# Antibody Fv design against a NUDIX domain-containing protein

The target was a NUDIX domain-containing protein from Verrucomicrobiota, possibly a single domain of it.

Target sequence: MKRLTEYHGWVRRRGNVLLEQSHQRWRGLWILPRLLSRPLGSEPLHASEFPFTHHRITLEVFGVGEAPVAEESQRWFALDELAATPVPSPHRRALTALLGN

Starting Fv, numbered sequentially along each chain: VH: EVQLQESGPGLVKPSETLSLTCTVSGFSLSSSHISWVRQPPGKGLEWLGVMLSNGVAFYNSVFKSRLTISKDNSKNQVSLKLSSVTAADTAVYYCARYSPSSIDEMYWGQGTLVTVSS VL: DIVLTQSPDSLAVSLGERATINCRASESLTIFGHTMLHWFQQKPGQPPKLLIYRASSRASGIPDRFSGSGSRTDFTLTISSLQAEDVAVYYCHQNIDAIWTFGGGTKVEIK

The two are predicted to dock like this:
């Protein structure tokens, strides 16, 4: 069983959440935007573990200070649209935690 | 005006593949989800799966091994194929359009009866 | 998988009287501050028709004798004064993550 850590961004704008389409795991579903590397000097806003195939994956989600222009695979979602949008369970749990108090 | 129309053969022999087409107008398949729902005579509604606006399909786990949903944006069509049918697959088949941002604007086709019989 | 359980399976109600239909979900249907439980009416030979969305909002053109209530896992559809045209089967429905589930249906008849 291999262990991996994946880093994702928490980006909000006017009540909307930025998500991206996954091109690999859960292809075509919406996930929190991937970060290329772990942000230095930052603590994650959310962390959890989940199994996938032969891996145990640690999901770490970090606040992103400025909202970037959405890349081609990314979209802004209002929360009512997001409720009916397919999101993999680990990312749905992260969204629930981050949108709660 | 938003319209959905199911079409296909009304009679399918056991063990063969049921093939249906949902033809749409008045909206873009690139901005809407299309669900397939069936209803056996005298029974409740049964969700089969969905074609998302982005071209990804999800299936009810009960049917996943026998079911394929595909779309052709240029023809305004979403297709359903259910393999290895039995009499239990006799039902009225519906397609339904919705958008996650406009849940109150859900539209259904009139349905088409498919009978599985020798 | 989310399971929706409707009760009763059928009920007979006199014209002008109240009909009450219940739907119970196997897990909370409230996500991101929105309750994703909907009600459909289906008359014989017709496709389902949306009555109530997000637990309590009436769809366009639906008479105010139809109302929905409830939260999380327990929901109710009420027809405050049953009319002859309300004879139908009623279904609760959820669509979280674009995955649909229907309740088993409740047949409403005139007593």
């Amino acid at each position: 069983m291999k262990r991996l850590t994946e880093y994702h961004g928490w980006v909000r704008r006017r009540g909307n959440v930025l998500l991206e389409q996954s091109h690999q795991r859960w292809r075509g579903l919406w996930i929190l935007p991937r970060l290329l590397s772990r942000p230095l000097g930052s603590e994650p806003l959310h962390a959890s573990e989940f199994p996938f195939t032969h891996h145990r994956i640690t999901l770490e989600v970090f606040g992103v200070g400025e909202a970037p222009v959405a890349e081609e695979s990314q979209r802004w979602f209002a929360l009512d649209e997001l409720a009916a949008t397919p999101v993999p369970s680990p990312h749905r749990r992260a969204l629930t935690a981050l949108l709660g108090n | 005006e938003v319209q959905l129309q199911e079409s296909g053969p009304g009679l399918v022999k056991p063990s063969e593949t049921l093939s249906l087409t949902c033809t749409v107008s008045g909206f873009s398949l690139s901005s809407s989800h299309i669900s397939w729902v069936r209803q056996p005579p005298g029974k409740g509604l049964e969700w089969l799966g969905v074609m998302l606006s982005n071209g990804v399909a999800f299936y009810n786990s009960v049917f996943k091994s026998r079911l394929t949903i595909s779309k052709d944006n240029s023809k305004n069509q979403v297709s359903l194929k259910l393999s290895s049918v039995t009499a239990a697959d006799t039902a009225v088949y519906y397609c339904a359009r919705y958008s996650p941002s406009s849940i109150d604007e859900m539209y259904w086709g009139q349905g088409t009866l498919v009978t599985v019989s020798s | 998988d989310i399971v929706l359980t409707q009760s009763p399976d059928s009920l007979a109600v006199s014209l002008g009287e109240r009909a009450t239909i219940n739907c119970r979900a196997s897990e909370s249907l409230t996500i991101f501050g929105h309750t994703m439980l909907h009600w459909f009416q289906q008359k014989p030979g017709q496709p389902p028709k949306l009555l109530i969305y997000r637990a309590s909002s009436r769809a366009s053109g639906i008479p105010d004798r139809f109302s929905g209530s409830g939260s999380r896992t327990d929901f109710t559809l009420t027809i405050s004064s049953l009319q002859a045209e309300d004879v139908a089967v009623y279904y609760c429905h959820q669509n979280i993550d674009a995955i649909w589930t229907f309740g088993g249906g409740t047949k409403v008849e005139i007593k």

Nothing was measured in the lab, and every structure and outcome here is a computational prediction.

Variant 1. Light-chain F32→Y and H34→N in CDR-L1, together with N95→L in CDR-L3, were predicted to bind better than the starting design. F32 had rested against target L82, A83, L95, T96 and L99, a largely nonpolar helical patch. Tyrosine kept most of this, exchanged A83 for L79 and added hydrogen bonds to target R92 and T96. N34 kept the histidine's contact with target D80 but not with L79, and light-chain L95 settled against target A84, which the asparagine had only grazed. Nearby, light-chain D97 gained a hydrogen bond to the backbone of target V87, and light-chain I31 lost touch with target R92. The gain could not be assigned to any one replacement, and all three were carried forward as the working design.

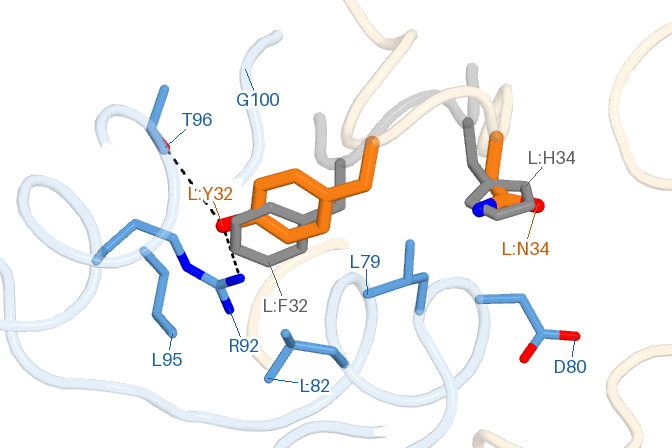
Light-chain F32→Y and H34→N near target L79, D80, L82, R92, L95 and T96, with old side chains in gray, new ones in orange and target residues in blue. Here and below, any dashes link polar atoms that lie close in one sampled model; the text counts only contacts that most of the models share.

Variant 2. Light-chain N34→R was computed to be neutral. Arginine stayed against target D80 and formed a salt bridge with it, while light-chain Y32 lost its hydrogen bond to target T96. The charges were complementary, but a surface salt bridge may repay little more than the cost of displacing water and ordering a long side chain. N34 was retained.

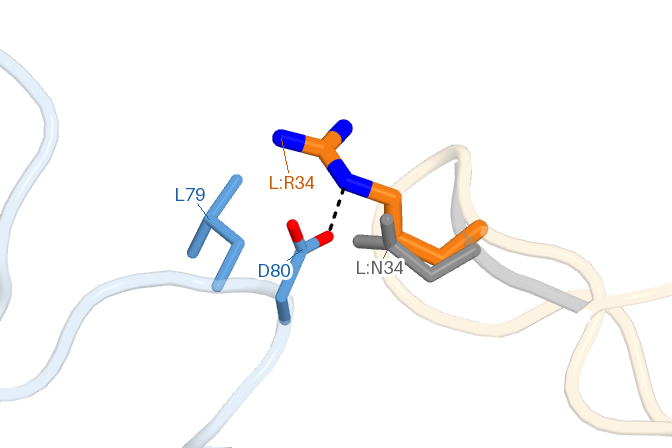
Light-chain N34→R beside target L79 and D80.

Variant 3. With light-chain I31→L in CDR-L1, the Fv was expected to be a stronger binder. Both isomers touched target A83, so the visible differences lay elsewhere: light-chain N34 gained a hydrogen bond to the backbone of target L79, and light-chain M36 reached target A84. Moving the side-chain branch away from the backbone may have let the loop sit more closely on the helix. L31 joined the working design.

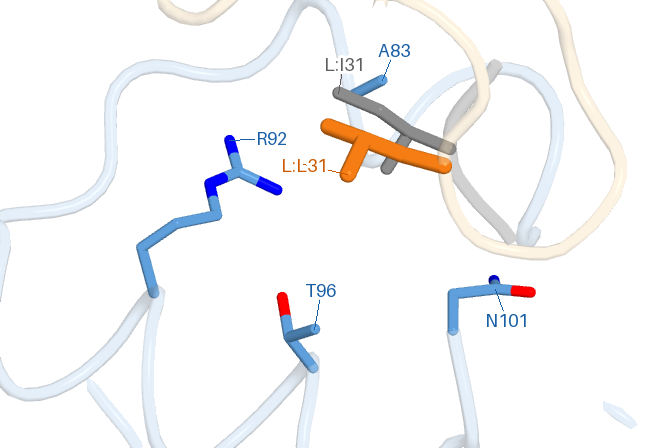
Light-chain I31→L with target A83, R92, T96 and N101.

Variant 4. Heavy-chain L52→E in CDR-H2, heavy-chain P100→S in CDR-H3 and light-chain Y32→F were together predicted to bind about as well as the working design. E52 lay against target P86 as leucine had, and S100 kept target E81 but lost A84. F32 covered the same helical patch as tyrosine and added target A83. Also lost were the hydrogen bond from heavy-chain N54 to the backbone of target G28, the contact of light-chain M36 with target A84, and the salt bridge from light-chain R54 to target D80. Opposing effects could have canceled, so no single replacement was shown to be harmless. None was kept.

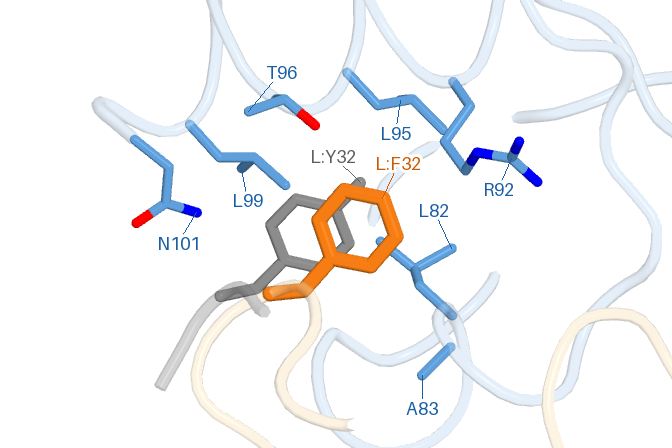
Light-chain Y32→F among target L82, A83, R92, L95, T96 and L99.

Variant 5. Heavy-chain S53→D in CDR-H2 was computed to be favorable. Serine had made no consistent contact with the target, whereas aspartate just reached R75 on a target strand. The contact was marginal, but attraction between a carboxylate and an arginine can act over some distance and plausibly explained the gain. D53 was carried forward.

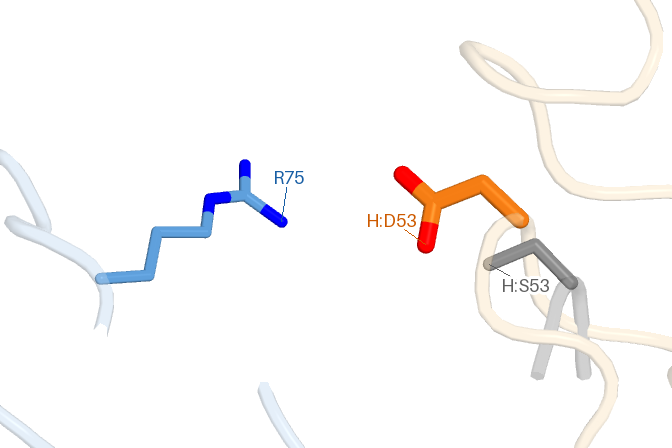
Heavy-chain S53→D and target R75.

Variant 6. Light-chain D97→Q in CDR-L3 left predicted binding essentially unchanged. Aspartate had formed a salt bridge with target R92, contacted P86 and hydrogen-bonded to the backbones of A83 and V87. Glutamine preserved all of this except the salt bridge, and simply lay against R92. Light-chain Y32 gained target A83 but lost its hydrogen bonds to R92 and T96, and light-chain N34 drew away from target D80. The negative charge therefore seemed dispensable here. The working design kept D97.

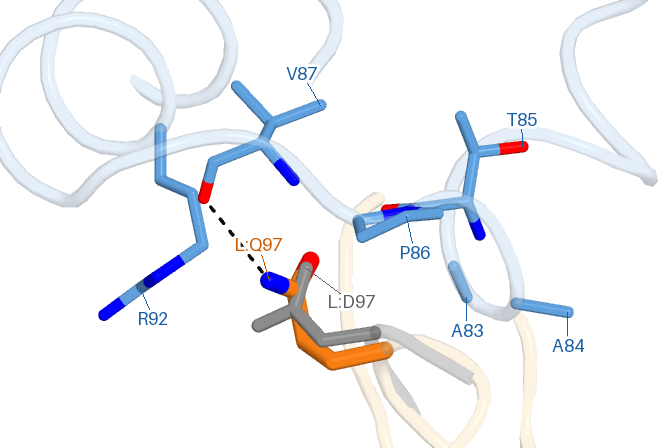
Light-chain D97→Q with target A83, P86, V87 and R92.

Variant 7. Light-chain Y32→V was predicted to bind far worse. Tyrosine had spanned target L82, L95, T96 and L99 and hydrogen-bonded to R92 and T96, with a further backbone hydrogen bond to target N101. Valine reached only L99. It was nonpolar but presumably too short to cover the patch, and a new contact between light-chain L31 and target R92 did not compensate. Y32 stayed.

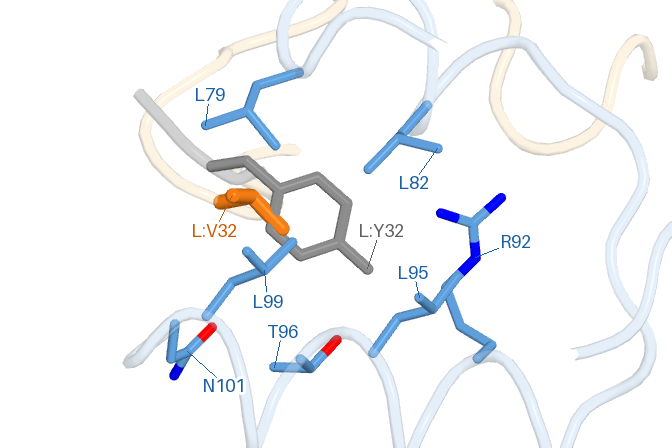
Light-chain Y32→V facing target L82, R92, L95, T96 and L99.

Variant 8. The combination of light-chain T30→G and Y32→R in CDR-L1 with R54→K in CDR-L2 was expected to be a much weaker binder. Glycine gave up the threonine's faint contact with target N101. R32 touched target L79 and L99 and kept the backbone hydrogen bond to N101, but lost L82, L95 and the tyrosine's links to R92 and T96. K54 only brushed target D80, which R54 had held through a salt bridge and a hydrogen bond to its backbone. Light-chain L31 and I96 picked up some nonpolar contacts. A positive charge among leucines and near target R92 was a likely liability, although the replacements were not separated. All were discarded.

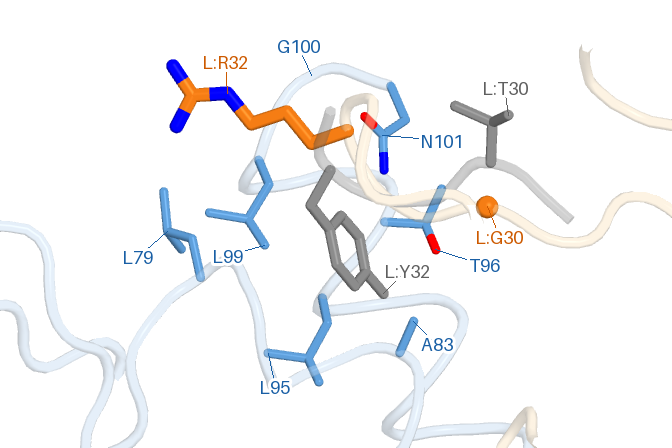
Light-chain Y32→R and T30→G near target L79, L95, T96, L99 and N101.

Variant 9. Light-chain L95→V made no appreciable difference to predicted binding. Valine met target A84 just as leucine had, suggesting that either aliphatic side chain could serve against this small methyl group. Leucine remained in the working design.

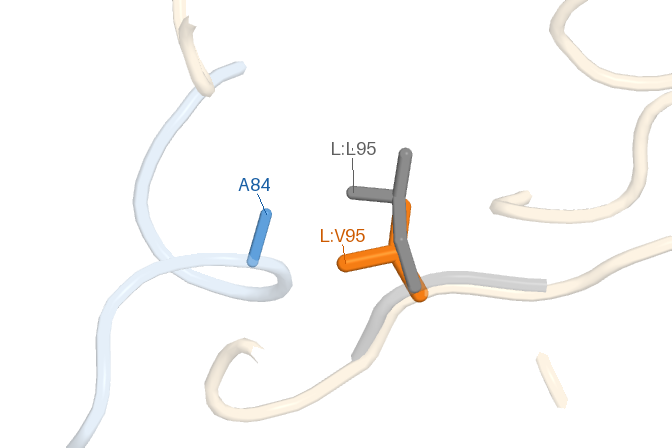
Light-chain L95→V next to target A84.

Variant 10. Light-chain Y32→N was computed to be strongly unfavorable. Asparagine touched target T96 and L99 but lost L82, L95 and the tyrosine's hydrogen bonds. Light-chain N34 also let go of target L79 and D80. A small polar group apparently could not stand in for a large ring on this leucine-rich surface, and the replacement was dropped.

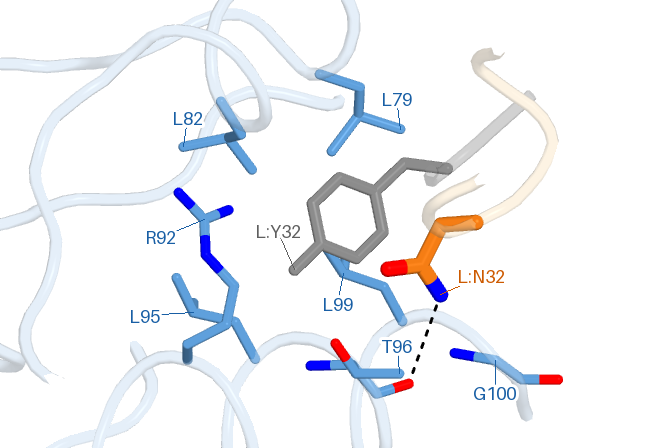
Light-chain Y32→N with target L79, L82, R92, L95, T96 and L99.

Variant 11. For light-chain L31→W, the prediction was about level with the working design. Leucine had touched only target A83, while tryptophan also reached L82, R92, L95 and L99 and hydrogen-bonded to T96. Light-chain I96 gained target A83, but light-chain Y32 lost target L82 and its hydrogen bond to R92, and heavy-chain S101 lost target E81. The two rings appeared to compete for one patch, redistributing contacts with little net benefit. L31 was retained.

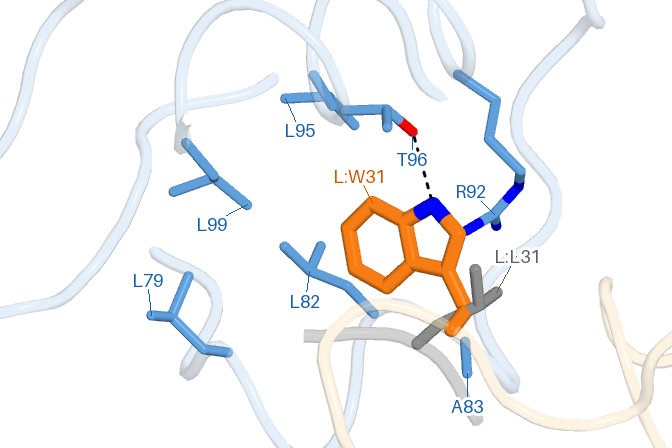
Light-chain L31→W among target L82, A83, R92, L95, T96 and L99.

Variant 12. Heavy-chain F58→L in CDR-H2 was predicted to bind better. Phenylalanine had contacted target L29 on a strand and P86 in a loop, and leucine kept only P86. The smaller side chain may have fitted more easily, but the contacts did not explain the gain. L58 entered the working design.

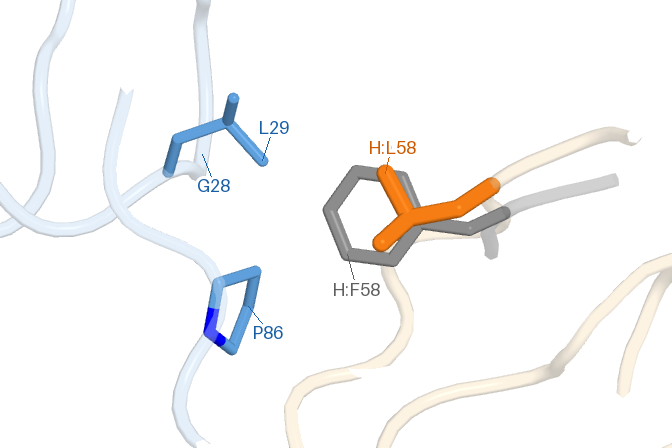
Heavy-chain F58→L near target G28, L29 and P86.

Variant 13. Light-chain Y32→V, L95→M and D97→I together were computed to be highly unfavorable. The complex could not be modelled with confidence, so the new contacts were unknown. The original residues had engaged the target's leucine-rich patch, A84, and the region around P86 and R92, respectively. Y32→V alone had been very damaging in variant 7 and might have sufficed here, which left the other two replacements unresolved. The working design was unchanged.

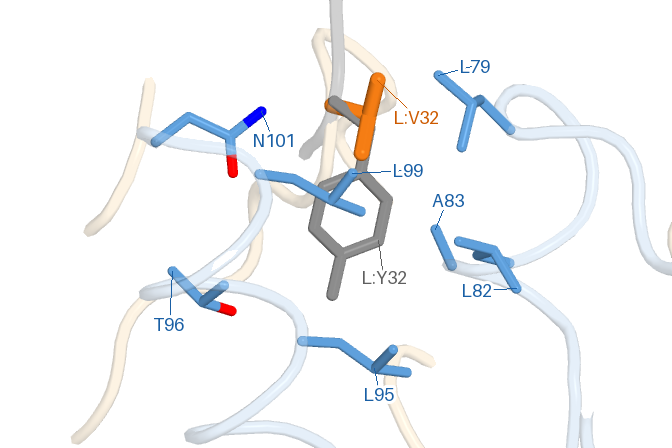
Light-chain Y32→V with target L82, L95, T96 and L99.

Variant 14. An Fv carrying light-chain D97→Y was expected to be neither a stronger nor a weaker binder. Tyrosine kept the backbone-to-backbone hydrogen bond with target A83 and lay against V87 and R92, giving up the salt bridge, the P86 contact and the hydrogen bond to V87. Light-chain Y32 shifted toward target L79 and A83, losing T96 and its hydrogen bond to R92, while light-chain R54 regained a salt bridge with target D80. As with glutamine, the preserved backbone pairing may have mattered more than the side chain. D97 stayed.

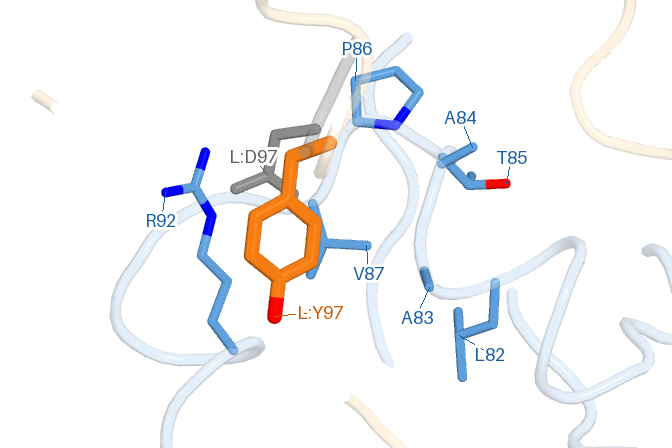
Light-chain D97→Y beside target A83, P86, V87 and R92.

Variant 15. Light-chain Y32→F, this time alone, was predicted to bind far worse. Phenylalanine kept target L82, L95, T96 and L99 and added A83, but had no hydroxyl to hydrogen-bond with R92 and T96. Those bonds were only a partial explanation, since variants 6 and 14 had lost them without penalty. The same replacement had also been tolerated in variant 4, on an earlier working design and alongside heavy-chain changes, so its cost seemed to depend on context. Y32 was kept.

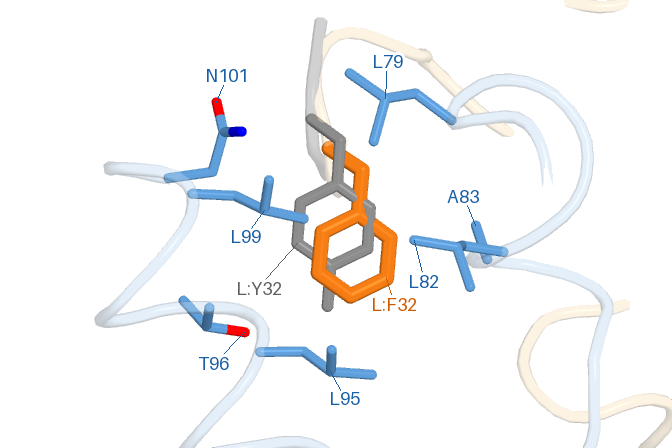
Light-chain Y32→F against target L82, A83, L95, T96 and L99.

The best design overall was variant 12, which carried light-chain I31→L, F32→Y, H34→N and N95→L with heavy-chain S53→D and F58→L. It was predicted to bind far better than the start. Its interface was modelled with confidence and included a salt bridge between heavy-chain D53 and target R75.

Final design: VH: EVQLQESGPGLVKPSETLSLTCTVSGFSLSSSHISWVRQPPGKGLEWLGVMLDNGVALYNSVFKSRLTISKDNSKNQVSLKLSSVTAADTAVYYCARYSPSSIDEMYWGQGTLVTVSS VL: DIVLTQSPDSLAVSLGERATINCRASESLTLYGNTMLHWFQQKPGQPPKLLIYRASSRASGIPDRFSGSGSRTDFTLTISSLQAEDVAVYYCHQLIDAIWTFGGGTKVEIK

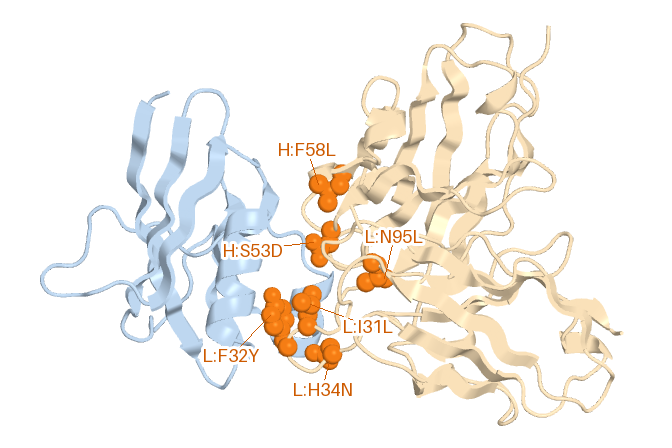
The whole final complex, with the target in pale blue, the binder in pale orange and the side chains that differ from the start as orange spheres.

Above all, the predictions favored tyrosine at light-chain 32, with its ring on target L82, L95 and L99 and its hydroxyl within reach of R92 and T96. Valine, asparagine and phenylalanine were each costly as single replacements, as was a combination containing arginine. Around this anchor, the predictions favored leucine at light-chain 31 against target A83 and accepted leucine or valine at light-chain 95 against target A84. Light-chain N34 and R54 held target L79 and D80. Light-chain 97 and 98 paired through their backbones with target A83 and A84, and position 97 tolerated aspartate, glutamine or tyrosine.

On the heavy chain, the predictions favored aspartate at 53 facing target R75, and leucine over phenylalanine at 58 against target P86, while V56 and P100 supplied contacts with target G28 and with E81 and A84, respectively. Extra bulk at light-chain 31 and an added salt bridge at light-chain 34 brought no computed benefit. The main thing to avoid was giving up the tyrosine on the target's leucine-rich helical patch.